The target is a JAB1/MPN/MOV34 metalloenzyme domain-containing protein from Paenibacillus.

Target sequence: MTNTHNIQANPLPIGTLSIMPSAIQSMLEHLRINYPNEACGILLRDKHLRPHAFHIFEPIPNTDQHPQHRFHLDPSIYIPLLFRYPETQWERILVHSHPHTPATISLEDKLGWRDTQAIWAGWLVVSFQSGLDKPSFSYYTHF

Starting minibinder sequence: NELLDEMSLDILIDLAIFLIAIDSKKSGKKSKFRKQFRKETKKLDREEIYKTLKQVFKVFKNFFQ

The two are predicted to dock like this:
């Protein structure tokens, strides 16, 4: 089962996803402070801004009843964000963390994302399995 | 669906607020999202609001299926 990258759902290399350093820092800060809960957020890129890199991270609370193992995006928080960052001008990447498991998307994650894929351009999974200071990443555009 | 395409924007906005409120009732968060929702929609033109509302309703359609 082991290889040099995540083997489920055909992930893309993280280098395919261009992210500004300030957005990476904001994302990791949010994901780390919520450990050992799964944490969530959105990476955002203005389609008309150059260079074409994701430059904003918006944190979204995880409101699942079992937040160490699952995540649920609070609609009262993320839905207004969809209007702040409409798809006509922005690309939106869903981000969530795995505190203790690899950066691979689970079957449960695939089923949940399938229902919301109309609003996300991609999905970034961040794993802290190897430690908070050694995150690993998997990026998906489809399942 | 075709019904959503025929409804006026004001009705669709009210429906979205209602659906979010039902979902949020389980979490106990009601008044905060309405203020934020109105703030964000006020800055968009009608076509952008409509497109985004269609995305939202696709998500909620799955909850009723």
């Amino acid at each position: 089962m082991t290889n040099t990258h995540n083997i489920q759902a055909n992930p893309l290399p993280i280098g395919t996803l261009s992210i500004m350093p300030s957005a990476i820092q904001s994302m990791l800060e949010h994901l780390r402070i919520n450990y050992p809960n799964e944490a969530c957020g959105i990476l955002l890129r203005d389609k008309h801004l150059r260079p074409h890199a994701f430059h904003i991270f918006e944190p979204i609370p995880n409101t699942d009843q079992h937040p160490q193992h699952r995540f649920h995006l609070d609609p009262s928080i993320y839905i207004p964000l969809l209007f702040r960052y409409p798809e006509t001008q922005w690309e939106r990447i869903l981000v969530h963390s795995h505190p203790h498991t690899p950066a691979t998307i689970s079957l449960e994650d695939k089923l949940g994302w399938r229902d919301t894929q109309a609003i996300w351009a991609g999905w970034l999974v961040v794993s802290f399995q190897s430690g908070l200071d050694k995150p690993s990443f998997s990026y998906y555009t489809h399942f | 669906n075709e019904l959503l395409d025929e409804m006026s924007l004001d009705i669709l906005i009210d429906l979205a607020i209602f659906l979010i409120a039902i979902d949020s009732k389980k979490s106990g968060k009601k008044s905060k999202f309405r203020k934020q929702f109105r703030k964000e929609t006020k800055k968009l033109d009608r076509e952008e609001i409509y497109k985004t509302l269609k995305q939202v309703f696709k998500v909620f359609k799955n909850f009723f299926q």

Every structure and outcome here is computed, and none comes from a measurement.

## Mutant 1

Problem: Binder Val56, in helix 4, rests against target Ile79. Is the Val56 to Met mutant predicted to bind more tightly than the starting design?

Solution: No, less tightly, so the start remains the working design. No reliable bound arrangement emerges. Methionine may be too long for the space beside Ile79.

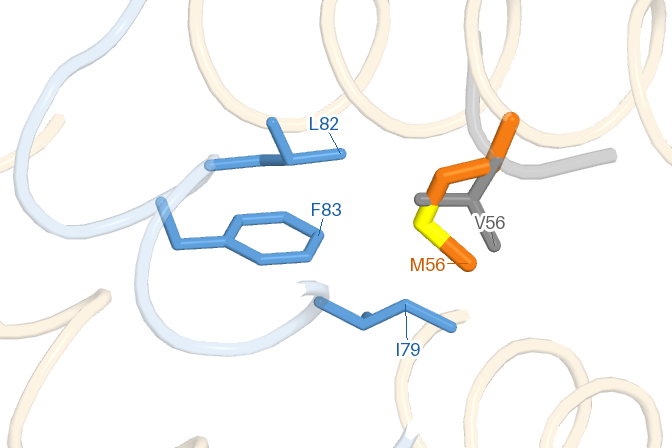
Val56 to Met near target Ile79, Leu82 and Phe83, with the old side chain gray, the new one orange and target residues blue. Only one of the repeated predictions is pictured each time, with dashes for its possible hydrogen bonds; the discussion ignores those that don't recur across predictions.

## Mutant 2

Problem: Binder Phe37 (helix 3) contacts target Ile79 and Phe83, Leu44 (loop) contacts target Phe83 and Pro86, and Lys58 (helix 4) grazes target Ala118. Evaluate Phe37 to Ile, Leu44 to Asn and Lys58 to Tyr together: better, worse or equivalent?

Solution: A far worse predicted binder, with no dependable placement. Losing hydrophobic cover around Phe83 is a plausible cause.

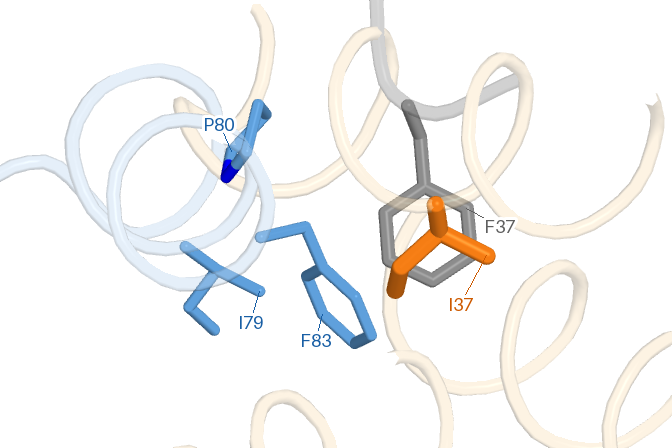
Phe37 to Ile, overlaid on the earlier pose, near target Ile79, Pro80 and Phe83.

## Mutant 3

Problem: Binder Phe37 and Leu44 both touch target Phe83. Do Phe37 to Thr and Leu44 to Glu give a stronger predicted binder?

Solution: No, far weaker, and its position is uncertain. Polar side chains probably make poor partners for this aromatic ring.

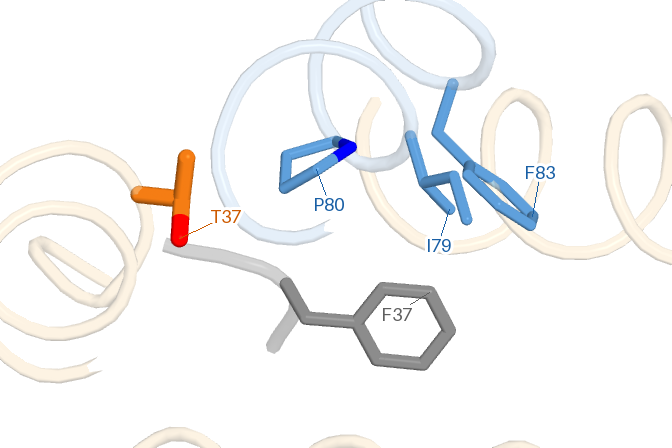
Phe37 to Thr, overlaid on the earlier pose, near target Ile79, Pro80 and Phe83.

## Mutant 4

Problem: Binder Glu48, in helix 4, hydrogen-bonds to target Thr88. Does Glu48 to Ile tighten predicted binding?

Solution: Yes, and this becomes the working design. Ile48 lies against Thr88, perhaps exploiting its methyl group at less cost in shedding water. Elsewhere, among other shifts, binder Asp23 gains a hydrogen bond to target His72 but approaches the like charge of target Asp74.

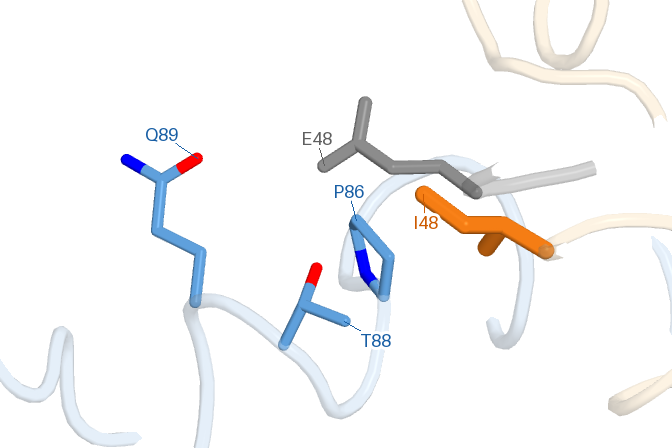
Glu48 to Ile near target Pro86, Thr88 and Gln89.

## Mutant 5

Problem: Binder Ile20 (helix 2) touches target Pro75 and Ser76, while Ile49 (helix 4) touches target Phe83. Evaluate Ile20 to Val with Ile49 to Gln: better, worse or equivalent?

Solution: Predicted binding is far worse, and the new contacts are uncertain. A polar glutamine may disturb packing, though this pair alone cannot assign blame.

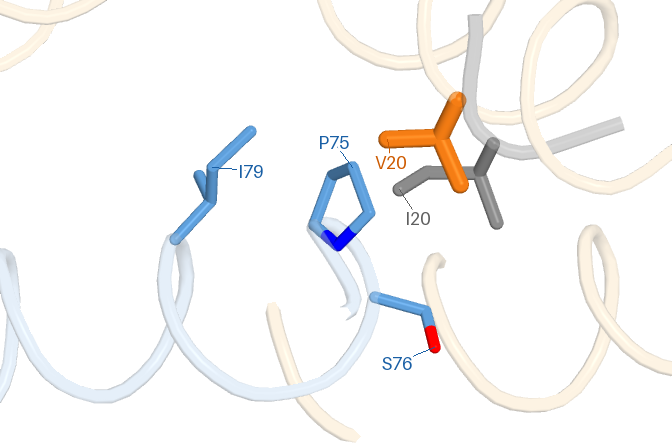
Ile20 to Val near target Pro75, Ser76 and Ile79.

## Mutant 6

Problem: Binder Lys29, in a loop, forms a salt bridge with target Asp74 and touches Ser76. In helix 4, Lys51 grazes target Glu87, and Gln55 contacts target Ala118 and Ile119. Do Lys29 to Glu, Lys51 to Arg and Gln55 to Lys give a stronger predicted binder?

Solution: Yes, stronger, and all three are kept. Glu29 has no lasting contact, and Arg51 brushes target Thr88. Lys55 forms a salt bridge with Glu87 and a hydrogen bond to the Ala118 backbone, while binder Lys26 takes over the Asp74 bridge. Pairing both target acids may explain the gain.

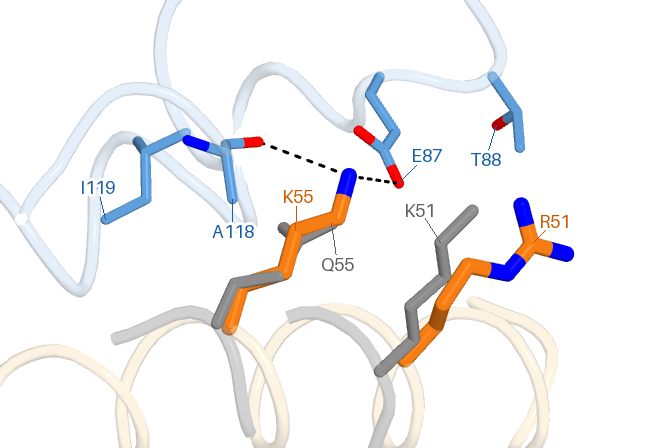
Gln55 to Lys and Lys51 to Arg near target Glu87, Thr88, Ala118 and Ile119.

## Mutant 7

Problem: Binder Lys30 (helix 3) has no persistent target contact, while Thr52 (helix 4) meets target Leu82 and Phe83. Do Lys30 to Thr and Thr52 to Ile tighten predicted binding?

Solution: No, they loosen it greatly, leaving no trustworthy pose. Even with hydrophobic neighbors, position 52 may lack room for isoleucine.

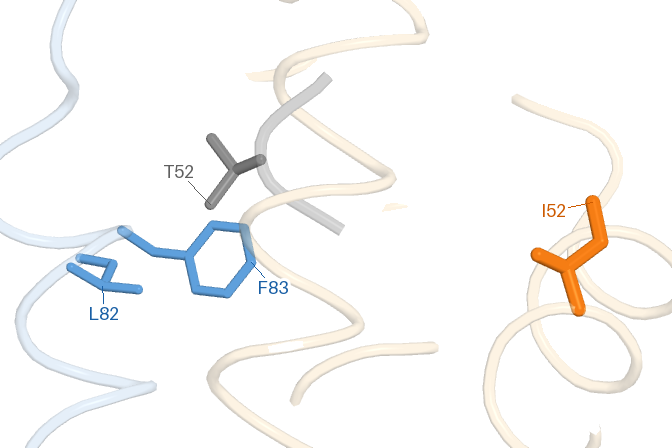
Thr52 to Ile, overlaid on the earlier pose, near target Leu82 and Phe83.

## Mutant 8

Problem: In binder helix 3, Gln36 touches target Pro80 and Thr41 touches target Phe83. Phe60, in helix 4, meets target Pro75 and Ile79. Evaluate Gln36 to Glu, Thr41 to Ala and Phe60 to Leu together: better, worse or equivalent?

Solution: A far worse predicted binder, which cannot be placed reliably. Adding charge while trimming two side chains may undermine a largely nonpolar contact surface.

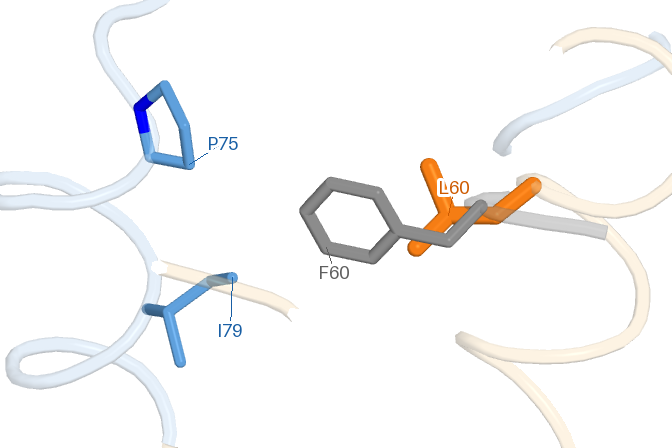
Phe60 to Leu, overlaid on the earlier pose, near target Pro75 and Ile79.

## Mutant 9

Problem: Binder Leu44 lies against target Phe83 and Pro86, while Tyr50 (helix 4) has no lasting target contact. Do Leu44 to Gln and Tyr50 to Arg give a stronger predicted binder?

Solution: No, far weaker. Gln44 hydrogen-bonds to the Phe83 backbone, and Arg50 finds no steady partner. The new bond apparently cannot replace leucine's packing, although Arg50 could also affect the fold.

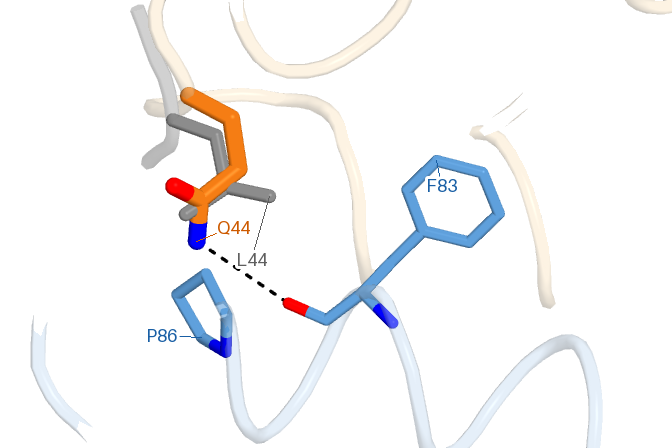
Leu44 to Gln near target Phe83 and Pro86.

## Mutant 10

Problem: Binder Gln36 contacts target Pro80, and Thr52 contacts target Leu82 and Phe83. Do Gln36 to Glu and Thr52 to Ile tighten predicted binding?

Solution: No, it is much looser, with no clear pose. Charge beside Pro80, crowding beside Leu82, or both could be responsible.

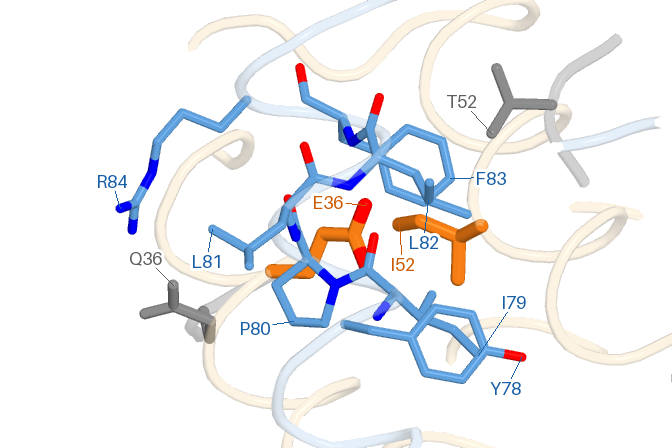
Thr52 to Ile and Gln36 to Glu, overlaid on the earlier pose, along target Tyr78 through Arg84.

## Mutant 11

Problem: In binder helix 2, Asp23 hydrogen-bonds to target His72 and touches Pro75, while Ser24 hydrogen-bonds to target Asp74. Evaluate Asp23 to Tyr with Ser24 to Leu: better, worse or equivalent?

Solution: A worse predicted binder. Both new side chains meet Pro75, and Leu24 also reaches target Ser76. This packing may not repay the loss of both hydrogen bonds.

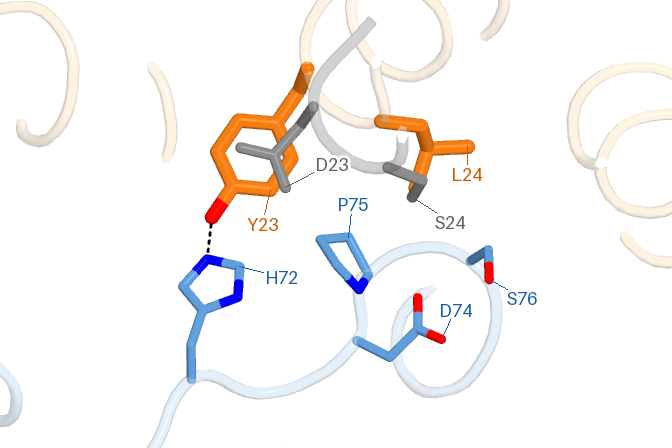
Ser24 to Leu and Asp23 to Tyr near target His72, Asp74, Pro75 and Ser76.

## Mutant 12

Problem: Binder Ile20 now touches target Pro75, Ser76 and Ile79. Does Ile20 to Val alone give a stronger predicted binder?

Solution: No, roughly equivalent, so the working design stands. Val20 keeps Pro75 and Ser76 but loses Ile79. This tolerance suggests that Ile49 to Gln is the main liability in mutant 5.

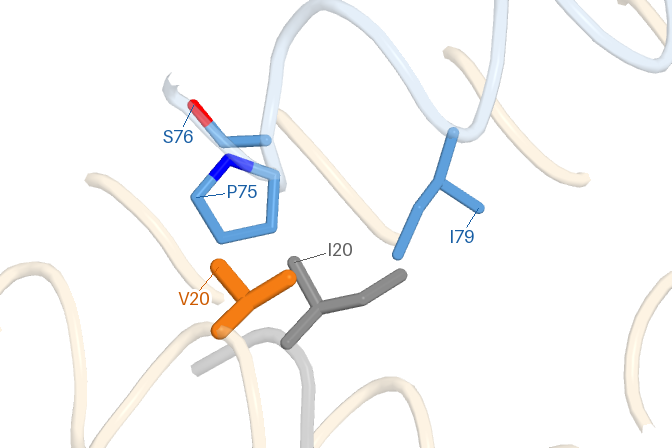
Ile20 to Val near target Pro75, Ser76 and Ile79.

## Mutant 13

Problem: Binder Asp23 contacts target His72 and Pro75, while Val59 (helix 4) rests on target Thr116 and Ile119. Do Asp23 to Tyr and Val59 to Ile tighten predicted binding?

Solution: Yes, and both join the working design. Tyr23 only skims Pro75, while Ile59 retains valine's partners and may fill the space better, though neither substitution is isolated. Since Tyr23 is acceptable here, Leu24 becomes the likelier problem in mutant 11.

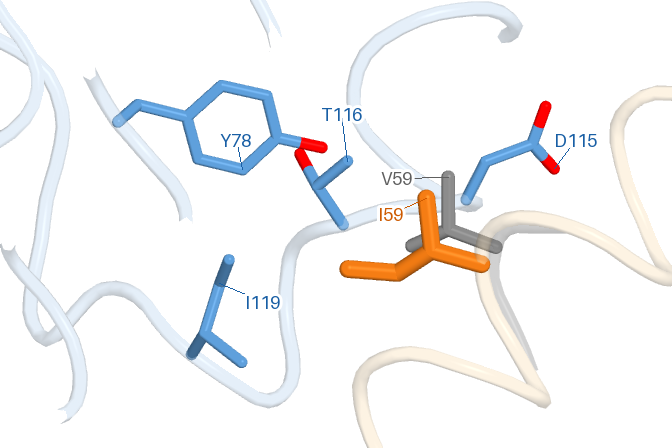
Val59 to Ile near target Tyr78, Asp115, Thr116 and Ile119.

## Mutant 14

Problem: Binder Gln36 touches target Pro80, and Thr41 touches target Phe83. Evaluate Gln36 to Glu with Thr41 to Ala: better, worse or equivalent?

Solution: Predicted binding is far worse, with no convincing pose, even though binder Phe60 is intact this time. The added charge or reduced cover of Phe83 may be the cause.

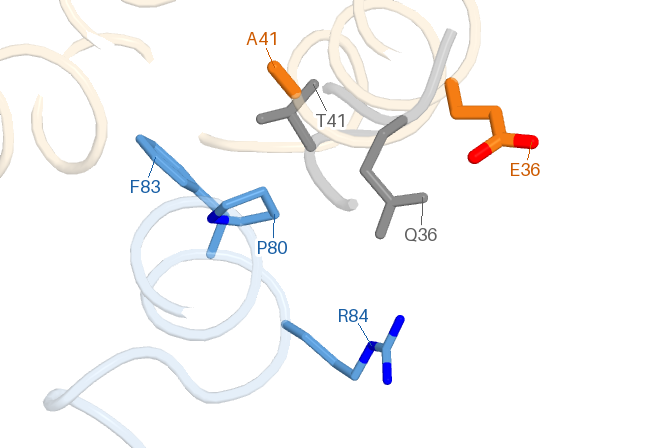
Gln36 to Glu and Thr41 to Ala, overlaid on the earlier pose, near target Pro80, Phe83 and Arg84.

## Mutant 15

Problem: Binder Arg34 (helix 3) has no consistent target contact, while Leu44 meets target Phe83 and Pro86. Do Arg34 to Lys and Leu44 to Gln give a stronger predicted binder?

Solution: No, far weaker, and its contacts are unresolved. Arginine to lysine is conservative, so suspicion again falls on losing leucine's hydrophobic packing.

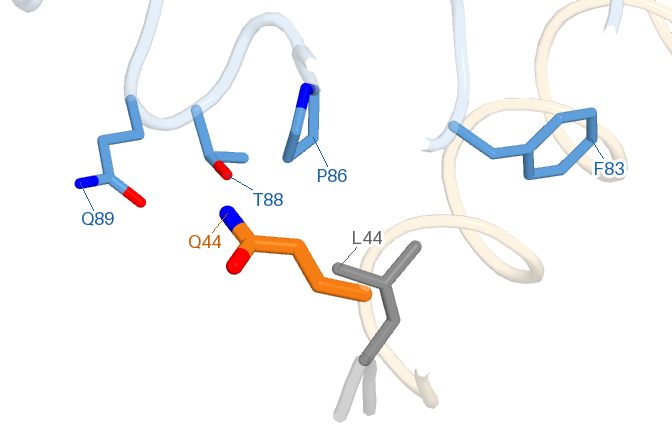
Leu44 to Gln, overlaid on the earlier pose, near target Phe83, Pro86, Thr88 and Gln89.

## Mutant 16

Problem: Binder Ile20 now contacts target Ser76 and Ile79, while Phe63 (helix 4) has no lasting target contact. Do Ile20 to Val and Phe63 to Leu tighten predicted binding?

Solution: Yes, and both are kept. Val20 retains both partners, Leu63 grazes target Asp115, and binder Phe37 regains contact with Ile79. Valine's earlier neutrality hints that Leu63 matters, but its faint contact does not explain the gain.

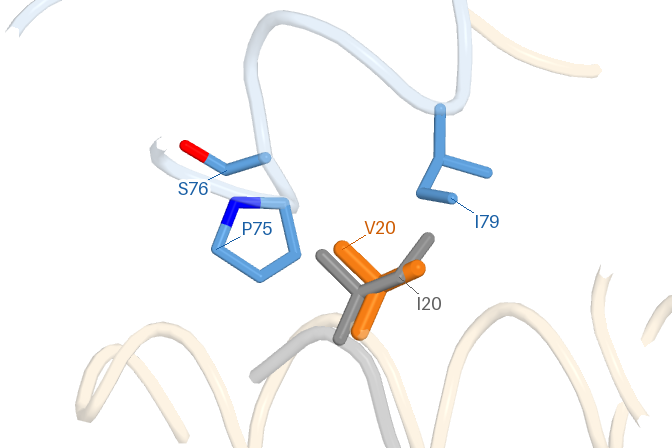
Ile20 to Val near target Pro75, Ser76 and Ile79.

## What the predictions favor

Mutant 16 is the best design overall, with far better predicted binding than the start: NELLDEMSLDILIDLAIFLVAIYSKKSGEKSKFRKQFRKETKKLDREIIYRTLKKVFKIFKNLFQ

It carries Val20, Tyr23, Glu29, Ile48, Arg51, Lys55, Ile59 and Leu63.

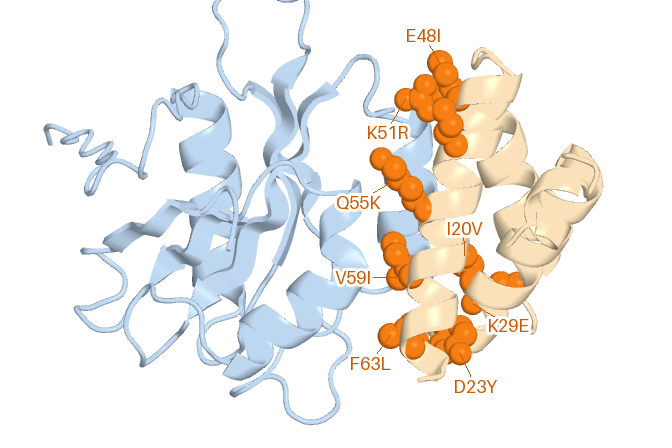
The final complex, with the target pale blue, the binder pale orange and substituted side chains as orange spheres.

The predictions favor a close, mostly hydrophobic fit around two target residues. Binder Phe37, Thr41, Leu44, Thr52 and Leu53 surround target Phe83, while binder Val20, Phe37 and Val56 cover target Ile79. Nearby, they favor isoleucine at binder position 48, against target Thr88, and possibly at 59, against target Thr116 and Ile119. Complementary charges complete the interface, with binder Lys26, Glu40 and Lys55 pairing with target Asp74, Arg84 and Glu87, respectively.

In the binder, the predictions disfavor methionine at 56 and every tested polar replacement of Leu44. They also argue against smaller residues at 37 and 41, and against Leu24, Glu36, Gln49 and Ile52. Apart from Met56, these warnings come from combined substitutions, so each remains an inference.